Mutating an antibody Fv against a Streptomycetaceae exonuclease domain-containing protein

The site poses a problem of mixed chemistry: an arginine-rich loop and nearby helices interleave positive charges with carboxylates and aromatic rings. A binder has to satisfy the polar groups while fitting closely against the rings. The target is an exonuclease domain-containing protein from Streptomycetaceae, and the sequence may represent just one domain.

Target sequence: MAYNATFDLTLLSAELRRYGLPSLRERLDGRDPAPVIDPYTIDRWVDRYRRGKRNLEAVCTEYGVPLDAAHDATADALAAARLAAAIAHRHPKIAALGPAELHRRQIEWYAAWAADFQSFLRRKGDTAAVVDGTWPLREPADETV

Starting Fv: VH: EVQLQESGPSLVKPSQTLSLTCSVTGDSFDYDAYSWIRKFPGNKLEYMGYIESNEFTEYHPSLKSRISITRDTSKNQYYLQLNSVTTEDTATYYCASYYLEVWGAGTTVTVSS VL: DIVLTQSPATLSVTPGDSVSLSCRASQSVGIDLHWYQQKSHESPRLLIKYTTKPLSGIPSRFSGSGSGTDFTLSINSVETEDFGMYFCQQSVNDTATFGGGTKLEIK

The predicted pose of the binder on its target:
């Protein structure tokens, strides 16, 4: 499990390419990593209108999940796993989904959030705003930018 | 933070349309969802419905035939219309955030001849 | 529709007493049960969400318990500021309903 998985997986894939190594997608024969359980994407869909920050610490506080002050990768991974369990406990419609189905639903939820957020930015004046709705892995952005 | 304030008439005649406005200050109005709730004489609360940032609405089934909730992003306002009112619609009307964590002060509406 | 039944309708107590307010659901709501306080001439105030989680700033004398169909709001050592109406609310399937309320009043 990984909190805000798109960020971590995309960064890893880009670092592999930077060192001349096969990307994550290349190592998976063109497939994305699966199943991925991402409490960030799940929380944003199931509790869409909750105000406040959605960083790992803030969401752990919301669900009563302890997060060690060290904040190392092991502690964060454990907190993400506990968050997934806490979210499922609070929200039965999440608990009803097996890991593979939850993975597929997160693809749709992240895309829907991105589209909604893009529309929001455009209404606020950024008429050319683009929000990338790809999850969990954004293959390398086109280098033409 | 988010603040909400109801406004509208305090007296409405039977068979007319009740129209109320909720003015929202603070946070990003466009991104959030908002609700209407009413409290009857005798302290009974009724959730009336909500409106999302994309203007999707959902209403209490008993009101669905005569309620409309709309929003105007340029004014940071959302609205309640309740058609064909009767004396049974006499209540204090509240606007609130989607999760009912932030409430307006409420506005009392009497339906009377 | 899910019906929430609160009891008692009125609870008369002396400041310093500890009390429990009941909310029963006509069918299971899991932990999707929330508690509100409404004092005279004020708007409702959310106290406890998801059965047990107090909002920031809620005094520790308030606590919630239960699951499924049977829920309790407890107030340890009632203070004079606590008198008023208390409502439970559920929103399983995004259709919110409220209980009929319990009036907490001074004896």

All structures and outcomes here are computed, and none has been checked by experiment. HC and LC mark the binder's heavy and light chains, numbered sequentially along each chain rather than by an antibody convention. Residues without either prefix belong to the target.

In the starting model, HC Asp27 and HC Asp32 pair with Arg51, HC Glu52 with Arg48, and HC Asp30 with Lys124. Tyr49 lies against HC Ala33, HC Glu52, HC Tyr98 and HC Tyr99, while the LC meets Thr61, Glu62 and Arg90. Each variant is made from the best design so far and compared with it.

1. HC Ala33→Leu in CDR-H1 is combined with LC Lys49→Tyr in the framework, and the modelled interface deteriorates sharply. The alanine rests against Tyr49 and the lysine forms a salt bridge with Glu62, whereas the variant has no reliable pose. Leucine may crowd the ring, and tyrosine cannot supply the positive charge, but the two effects cannot be separated.

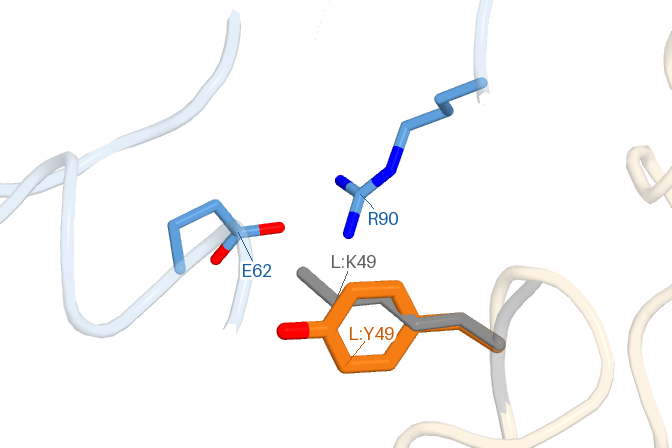
LC Lys49→Tyr, overlaid on the earlier pose near Glu62 and Arg90, with the old side chain gray, the new one orange and target residues blue. Dashes in these pictures mark polar contacts in a single prediction; only those that persist from model to model count as bonds in the text.

2. HC Tyr99→Phe, in CDR-H3, has a strongly negative predicted effect. The tyrosine hydrogen-bonds to Asp47 and lies against Asp47, Tyr49 and Arg50. Phenylalanine keeps the ring without its hydroxyl, and no dependable pose emerges. A purely nonpolar group may be a poor match for this charged loop.

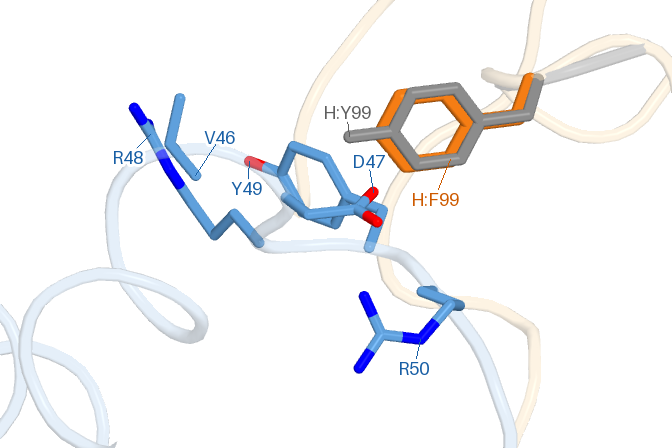
HC Tyr99→Phe, overlaid on the earlier pose beside the target segment from Val46 to Arg50.

3. With HC Tyr99→Met, the modelled interface deteriorates greatly. Methionine is flexible but a poor hydrogen-bonding partner for Asp47. The Fv cannot be placed with confidence, so its new contacts are unknown.

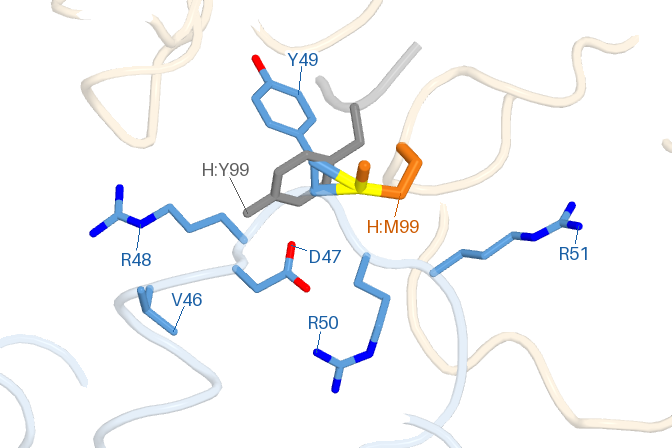
HC Tyr99→Met beside the target segment from Val46 to Arg51.

4. HC Tyr99→Phe is paired with LC Ile31→Val in CDR-L1, and the predicted effect is strongly negative. The valine shortens a side chain that leans on Arg90, and the pose is unresolved. Phenylalanine alone gives a similar result, so little can be learned about the valine.

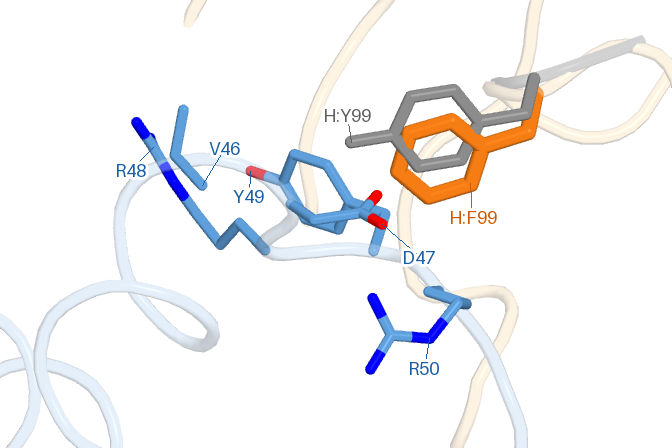
HC Tyr99→Phe from the double variant, overlaid on the earlier pose near Asp47, Tyr49 and Arg50.

5. HC Tyr99→Trp makes the modelled interface deteriorate severely. No trustworthy pose replaces the tyrosine's contacts with the loop. Tryptophan can donate a hydrogen bond, but its donor sits on a bulky, largely hydrophobic ring system that may not fit here.

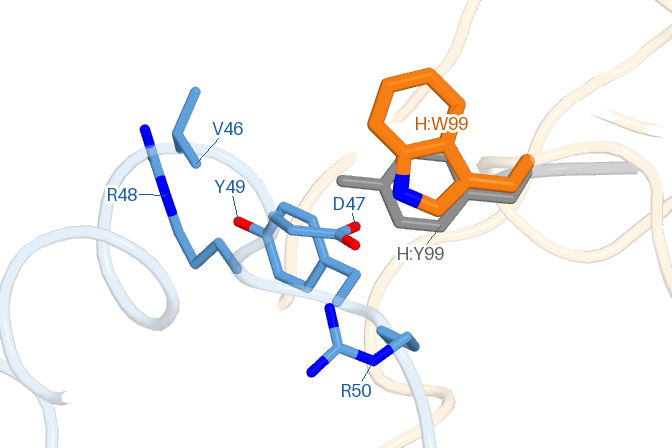
HC Tyr99→Trp, overlaid on the earlier pose near Asp47, Tyr49 and Arg50.

6. For HC Tyr99→Gly, the predicted effect is negative, though less so than for the larger replacements. Glycine offers the loop no side chain and may loosen CDR-H3. The pose is again uncertain, and the starting sequence remains the best design so far.

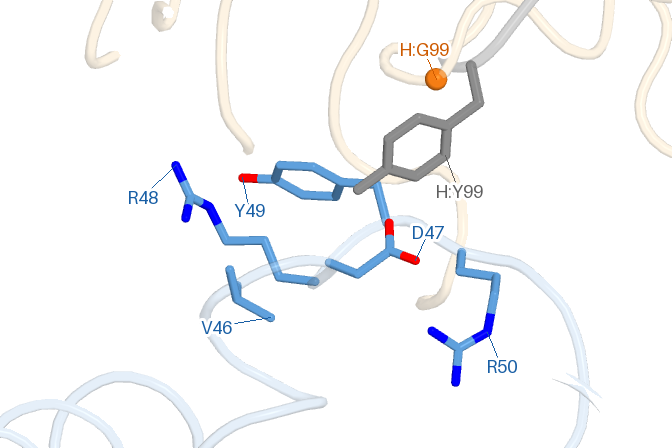
HC Tyr99→Gly near target residues Val46 to Arg50.

7. HC Ser53→Phe, in CDR-H2, leaves the modelled interface about as good as before. Serine only grazes Tyr49 and Asp116, while phenylalanine rests against both. HC Tyr31 gains a hydrogen bond to the Phe117 backbone and HC Asn54 gains one to Asp116, but the salt bridge from HC Asp27 to Arg51 disappears. Gains and loss may cancel, and the mutation is not kept.

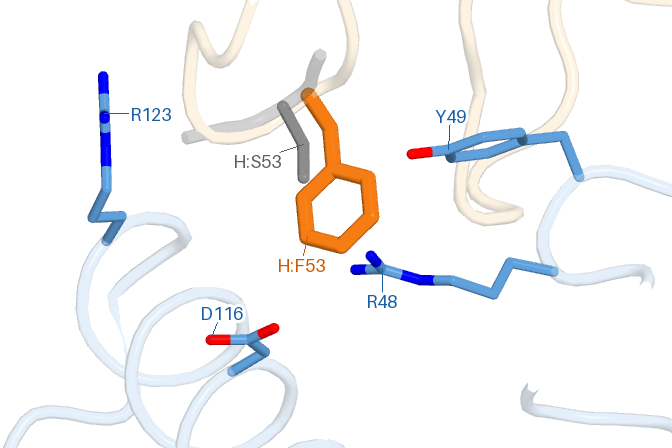
HC Ser53→Phe among Arg48, Tyr49, Asp116 and Arg123.

8. The predicted effect of HC Ser28→Glu, in CDR-H1, is neutral. Serine has no lasting contact with the target, and glutamate merely brushes Arg51 and Phe120. The added charge forms no salt bridge, which may be why it brings no benefit. Serine stays.

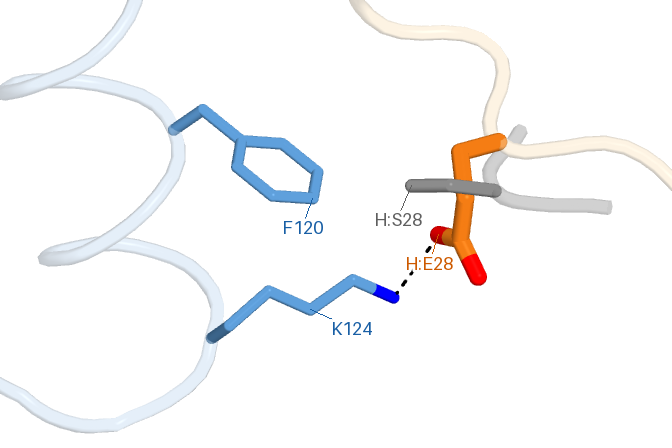
HC Ser28→Glu with Phe120 and Lys124.

9. HC Ser53→Leu causes the modelled interface to deteriorate. The serine's light contact with Tyr49 and Asp116 gives way to an uncertain pose. Since phenylalanine is tolerated, size alone is an unlikely cause; a branched aliphatic group may fit less well than a flat ring.

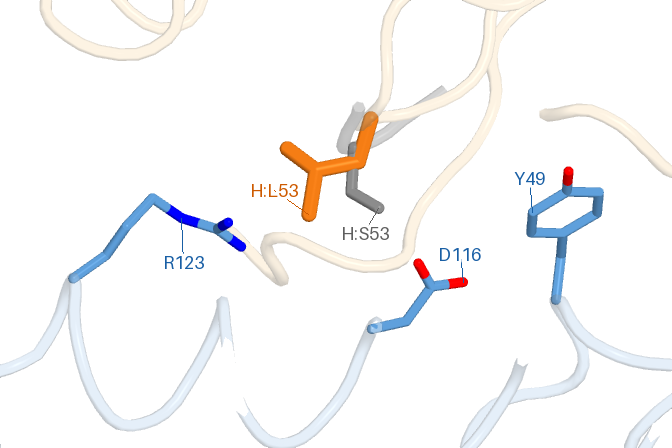
HC Ser53→Leu near Tyr49, Asp116 and Arg123.

10. With HC Ser53→His, the modelled interface improves. Where serine hardly reaches Tyr49 and Asp116, histidine lies against both and hydrogen-bonds to both. Imidazole seems to combine the flat shape tolerated in phenylalanine with nitrogens suited to polar neighbors. This becomes the best design so far.

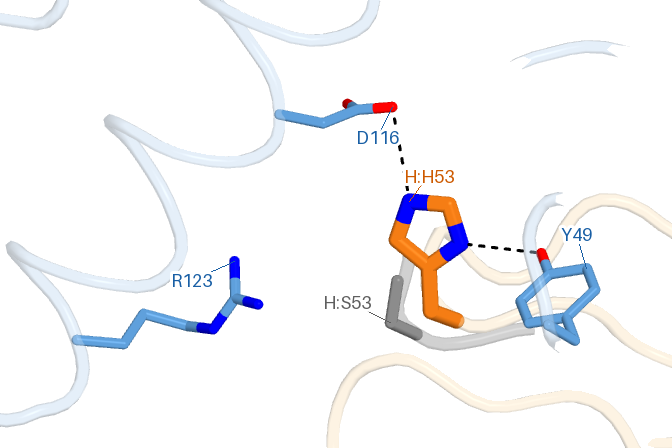
HC Ser53→His with Tyr49, Asp116 and Arg123.

11. HC Asn54→Leu, next along CDR-H2, has a negative predicted effect. The asparagine makes no persistent target contact in this model. Leucine presses against Asp116, a poor partner for a hydrocarbon, and the salt bridge between HC Glu52 and Arg48 is lost. The mutation may disturb how the CDR sits.

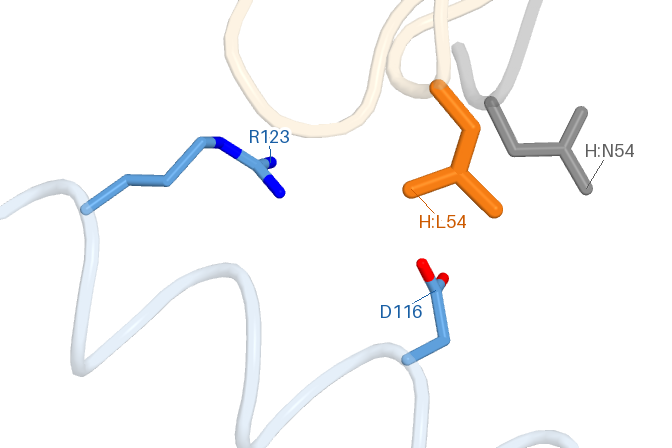
HC Asn54→Leu near Asp116 and Arg123.

12. LC Ile31→Val and LC Asp32→Gln enter CDR-L1 together, and the predicted effect is positive. Valine preserves the isoleucine's contacts with His89 and Arg90. The aspartate has no regular partner, but glutamine hydrogen-bonds to His91 and the Arg90 backbone, and LC Tyr50 now settles against His91. A longer, neutral amide plausibly suits these groups, although neither mutation is tested alone. Both are carried forward.

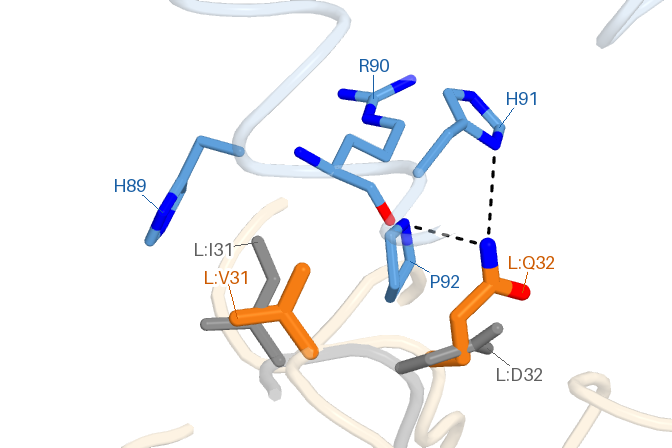
LC Ile31→Val and LC Asp32→Gln beside His89, Arg90, His91 and Pro92.

13. The modelled interface deteriorates with HC Glu52→Tyr in CDR-H2. Tyrosine still touches Tyr49 and reaches Asp116 with a hydrogen bond, but gives up the glutamate's salt bridge to Arg48 and hydrogen bond to Tyr49. HC Tyr50 picks up Tyr49, HC His53 trades its Tyr49 hydrogen bond for contact with Phe120, and the LC loses packing against His89 and His91. The new contacts apparently do not make up for the charge pair and the shifted fit.

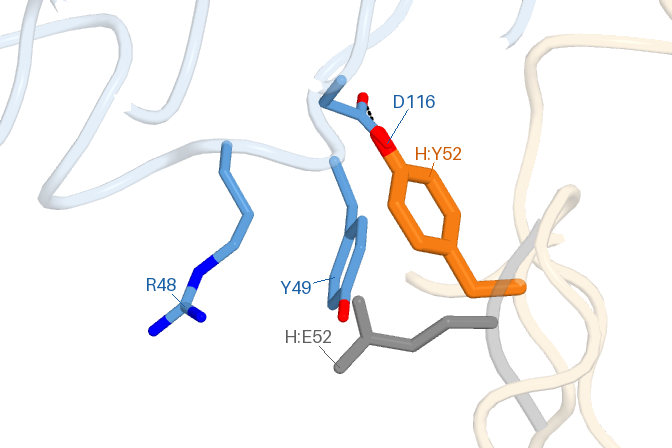
HC Glu52→Tyr among Arg48, Tyr49 and Asp116.

14. For HC Asn54→Ala, the predicted effect is negative. Asparagine now skims Asp116, and alanine falls short of the target. As with leucine, HC Glu52 loses its salt bridge to Arg48. The same loss with large and small nonpolar replacements suggests that asparagine helps organize CDR-H2.

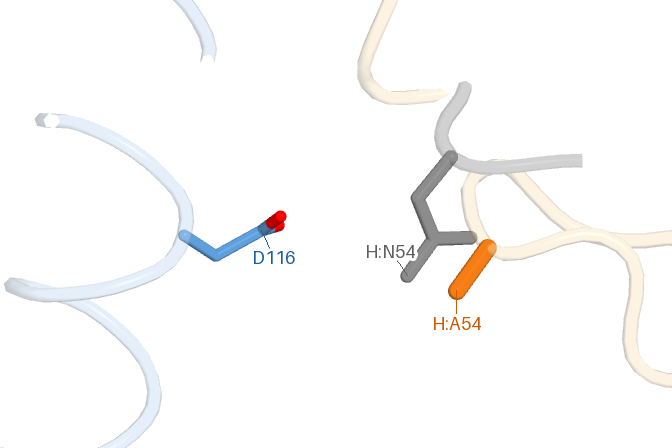
HC Asn54→Ala near Asp116.

15. HC Tyr99→Asn is next, and the modelled interface improves. The tyrosine's packing and its hydrogen bonds to Asp47 and the Tyr49 backbone give way to faint contact with Tyr49 and Arg50. Meanwhile, HC His53 exchanges its hydrogen bond to Tyr49 for one to Arg123, and HC Asn54 bonds to Asp116. The local contacts do not explain the gain. A small polar residue may let the Fv settle toward the helix, but the other replacements here were made before the CDR-H2 and CDR-L1 changes, so the comparison is imperfect. Asparagine is kept.

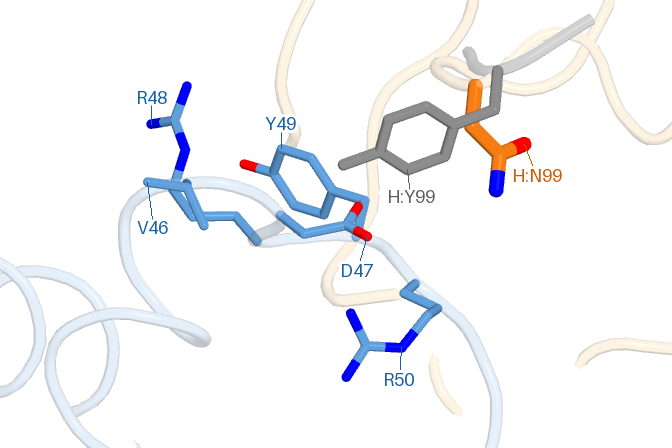
HC Tyr99→Asn beside target residues Val46 to Arg50.

16. Together, HC Phe56→Asp in CDR-H2 and LC Pro54→Arg in CDR-L2 have essentially no predicted effect. Neither position engages the target before or after, so the new charges find no partner there. HC Asn54 loses its hydrogen bond to Asp116 without evident cost. Neither mutation is retained.

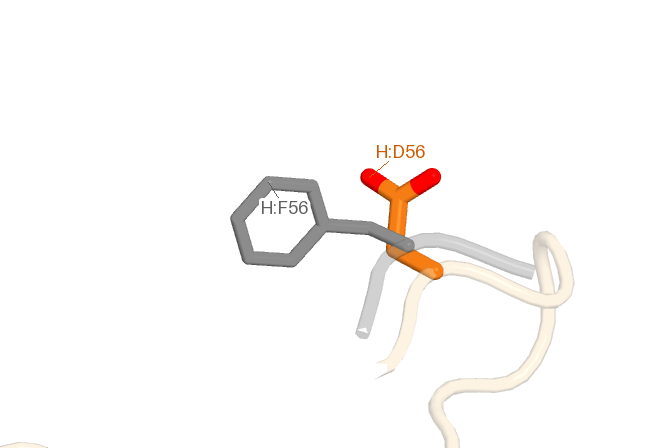
HC Phe56→Asp, with no target residue near enough to be drawn.

17. HC Asp32→Val in CDR-H1 accompanies LC Lys49→Arg in the framework, and the modelled interface deteriorates sharply. Valine gives up the salt bridge to Arg51 and only brushes Tyr49. The new arginine keeps the pairing with Glu62 but brings positive charge close to Arg90. HC Val2 also loses contact with Arg51, and LC Tyr50 with His91. Lost attraction and added repulsion could both contribute, and the pair is discarded.

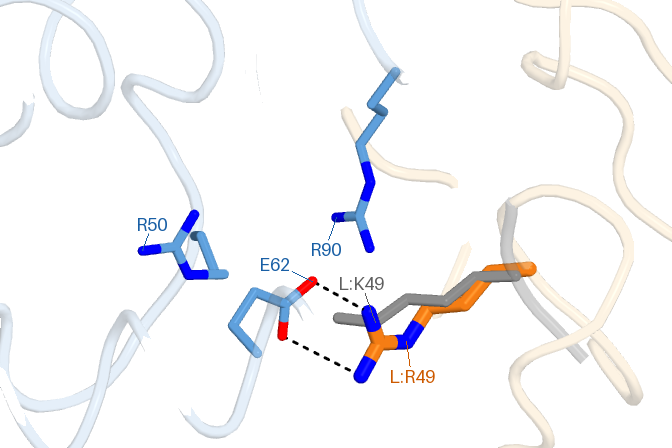
LC Lys49→Arg among Arg50, Glu62 and Arg90.

The best design overall is variant 15, carrying HC Ser53→His, HC Tyr99→Asn, LC Ile31→Val and LC Asp32→Gln. Its modelled interface is greatly improved over the start, though confidence in it is only moderate.

Final Fv: VH: EVQLQESGPSLVKPSQTLSLTCSVTGDSFDYDAYSWIRKFPGNKLEYMGYIEHNEFTEYHPSLKSRISITRDTSKNQYYLQLNSVTTEDTATYYCASYNLEVWGAGTTVTVSS VL: DIVLTQSPATLSVTPGDSVSLSCRASQSVGVQLHWYQQKSHESPRLLIKYTTKPLSGIPSRFSGSGSGTDFTLSINSVETEDFGMYFCQQSVNDTATFGGGTKLEIK

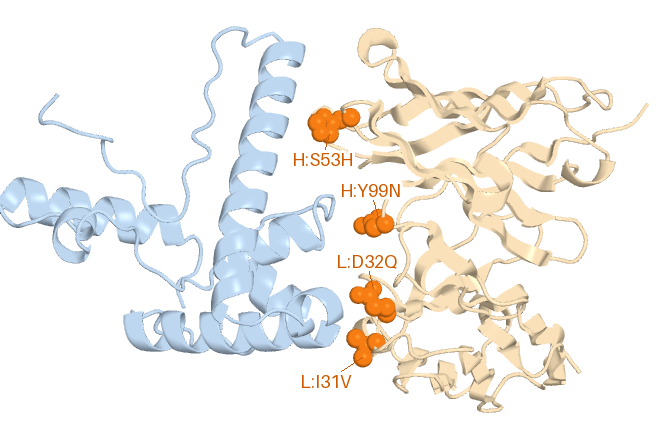
The final complex, with the target pale blue, the binder pale orange and the side chains that differ from the start as orange spheres.

The predictions favor carboxylates facing the target's basic residues: HC Glu52 at Arg48, HC Asp27 and HC Asp32 at Arg51, and HC Asp30 at Lys124. Of these, only HC Glu52 is tested alone. Around Tyr49, the model retains small HC Ala33 and aromatic HC Tyr31 and HC Tyr98, with HC Tyr31 also covering Phe117 and Phe120. Toward Asp116 and Arg123, the preference is for a polar ring at HC 53 and an amide at HC 54. HC 99 does best with asparagine in the final background, despite little direct contact.

On the LC side, the favored arrangement has valine at LC 31 against His89 and Arg90, glutamine at LC 32 bonding to His91 and the Arg90 backbone, LC Tyr50 packed alongside, and LC Lys49 paired with Glu62. The predictions argue against hydrophobic replacements or glycine at HC 99, leucine at HC 53, nonpolar residues at HC 54 and giving up established salt bridges. They show no benefit from adding charges that lack a partner.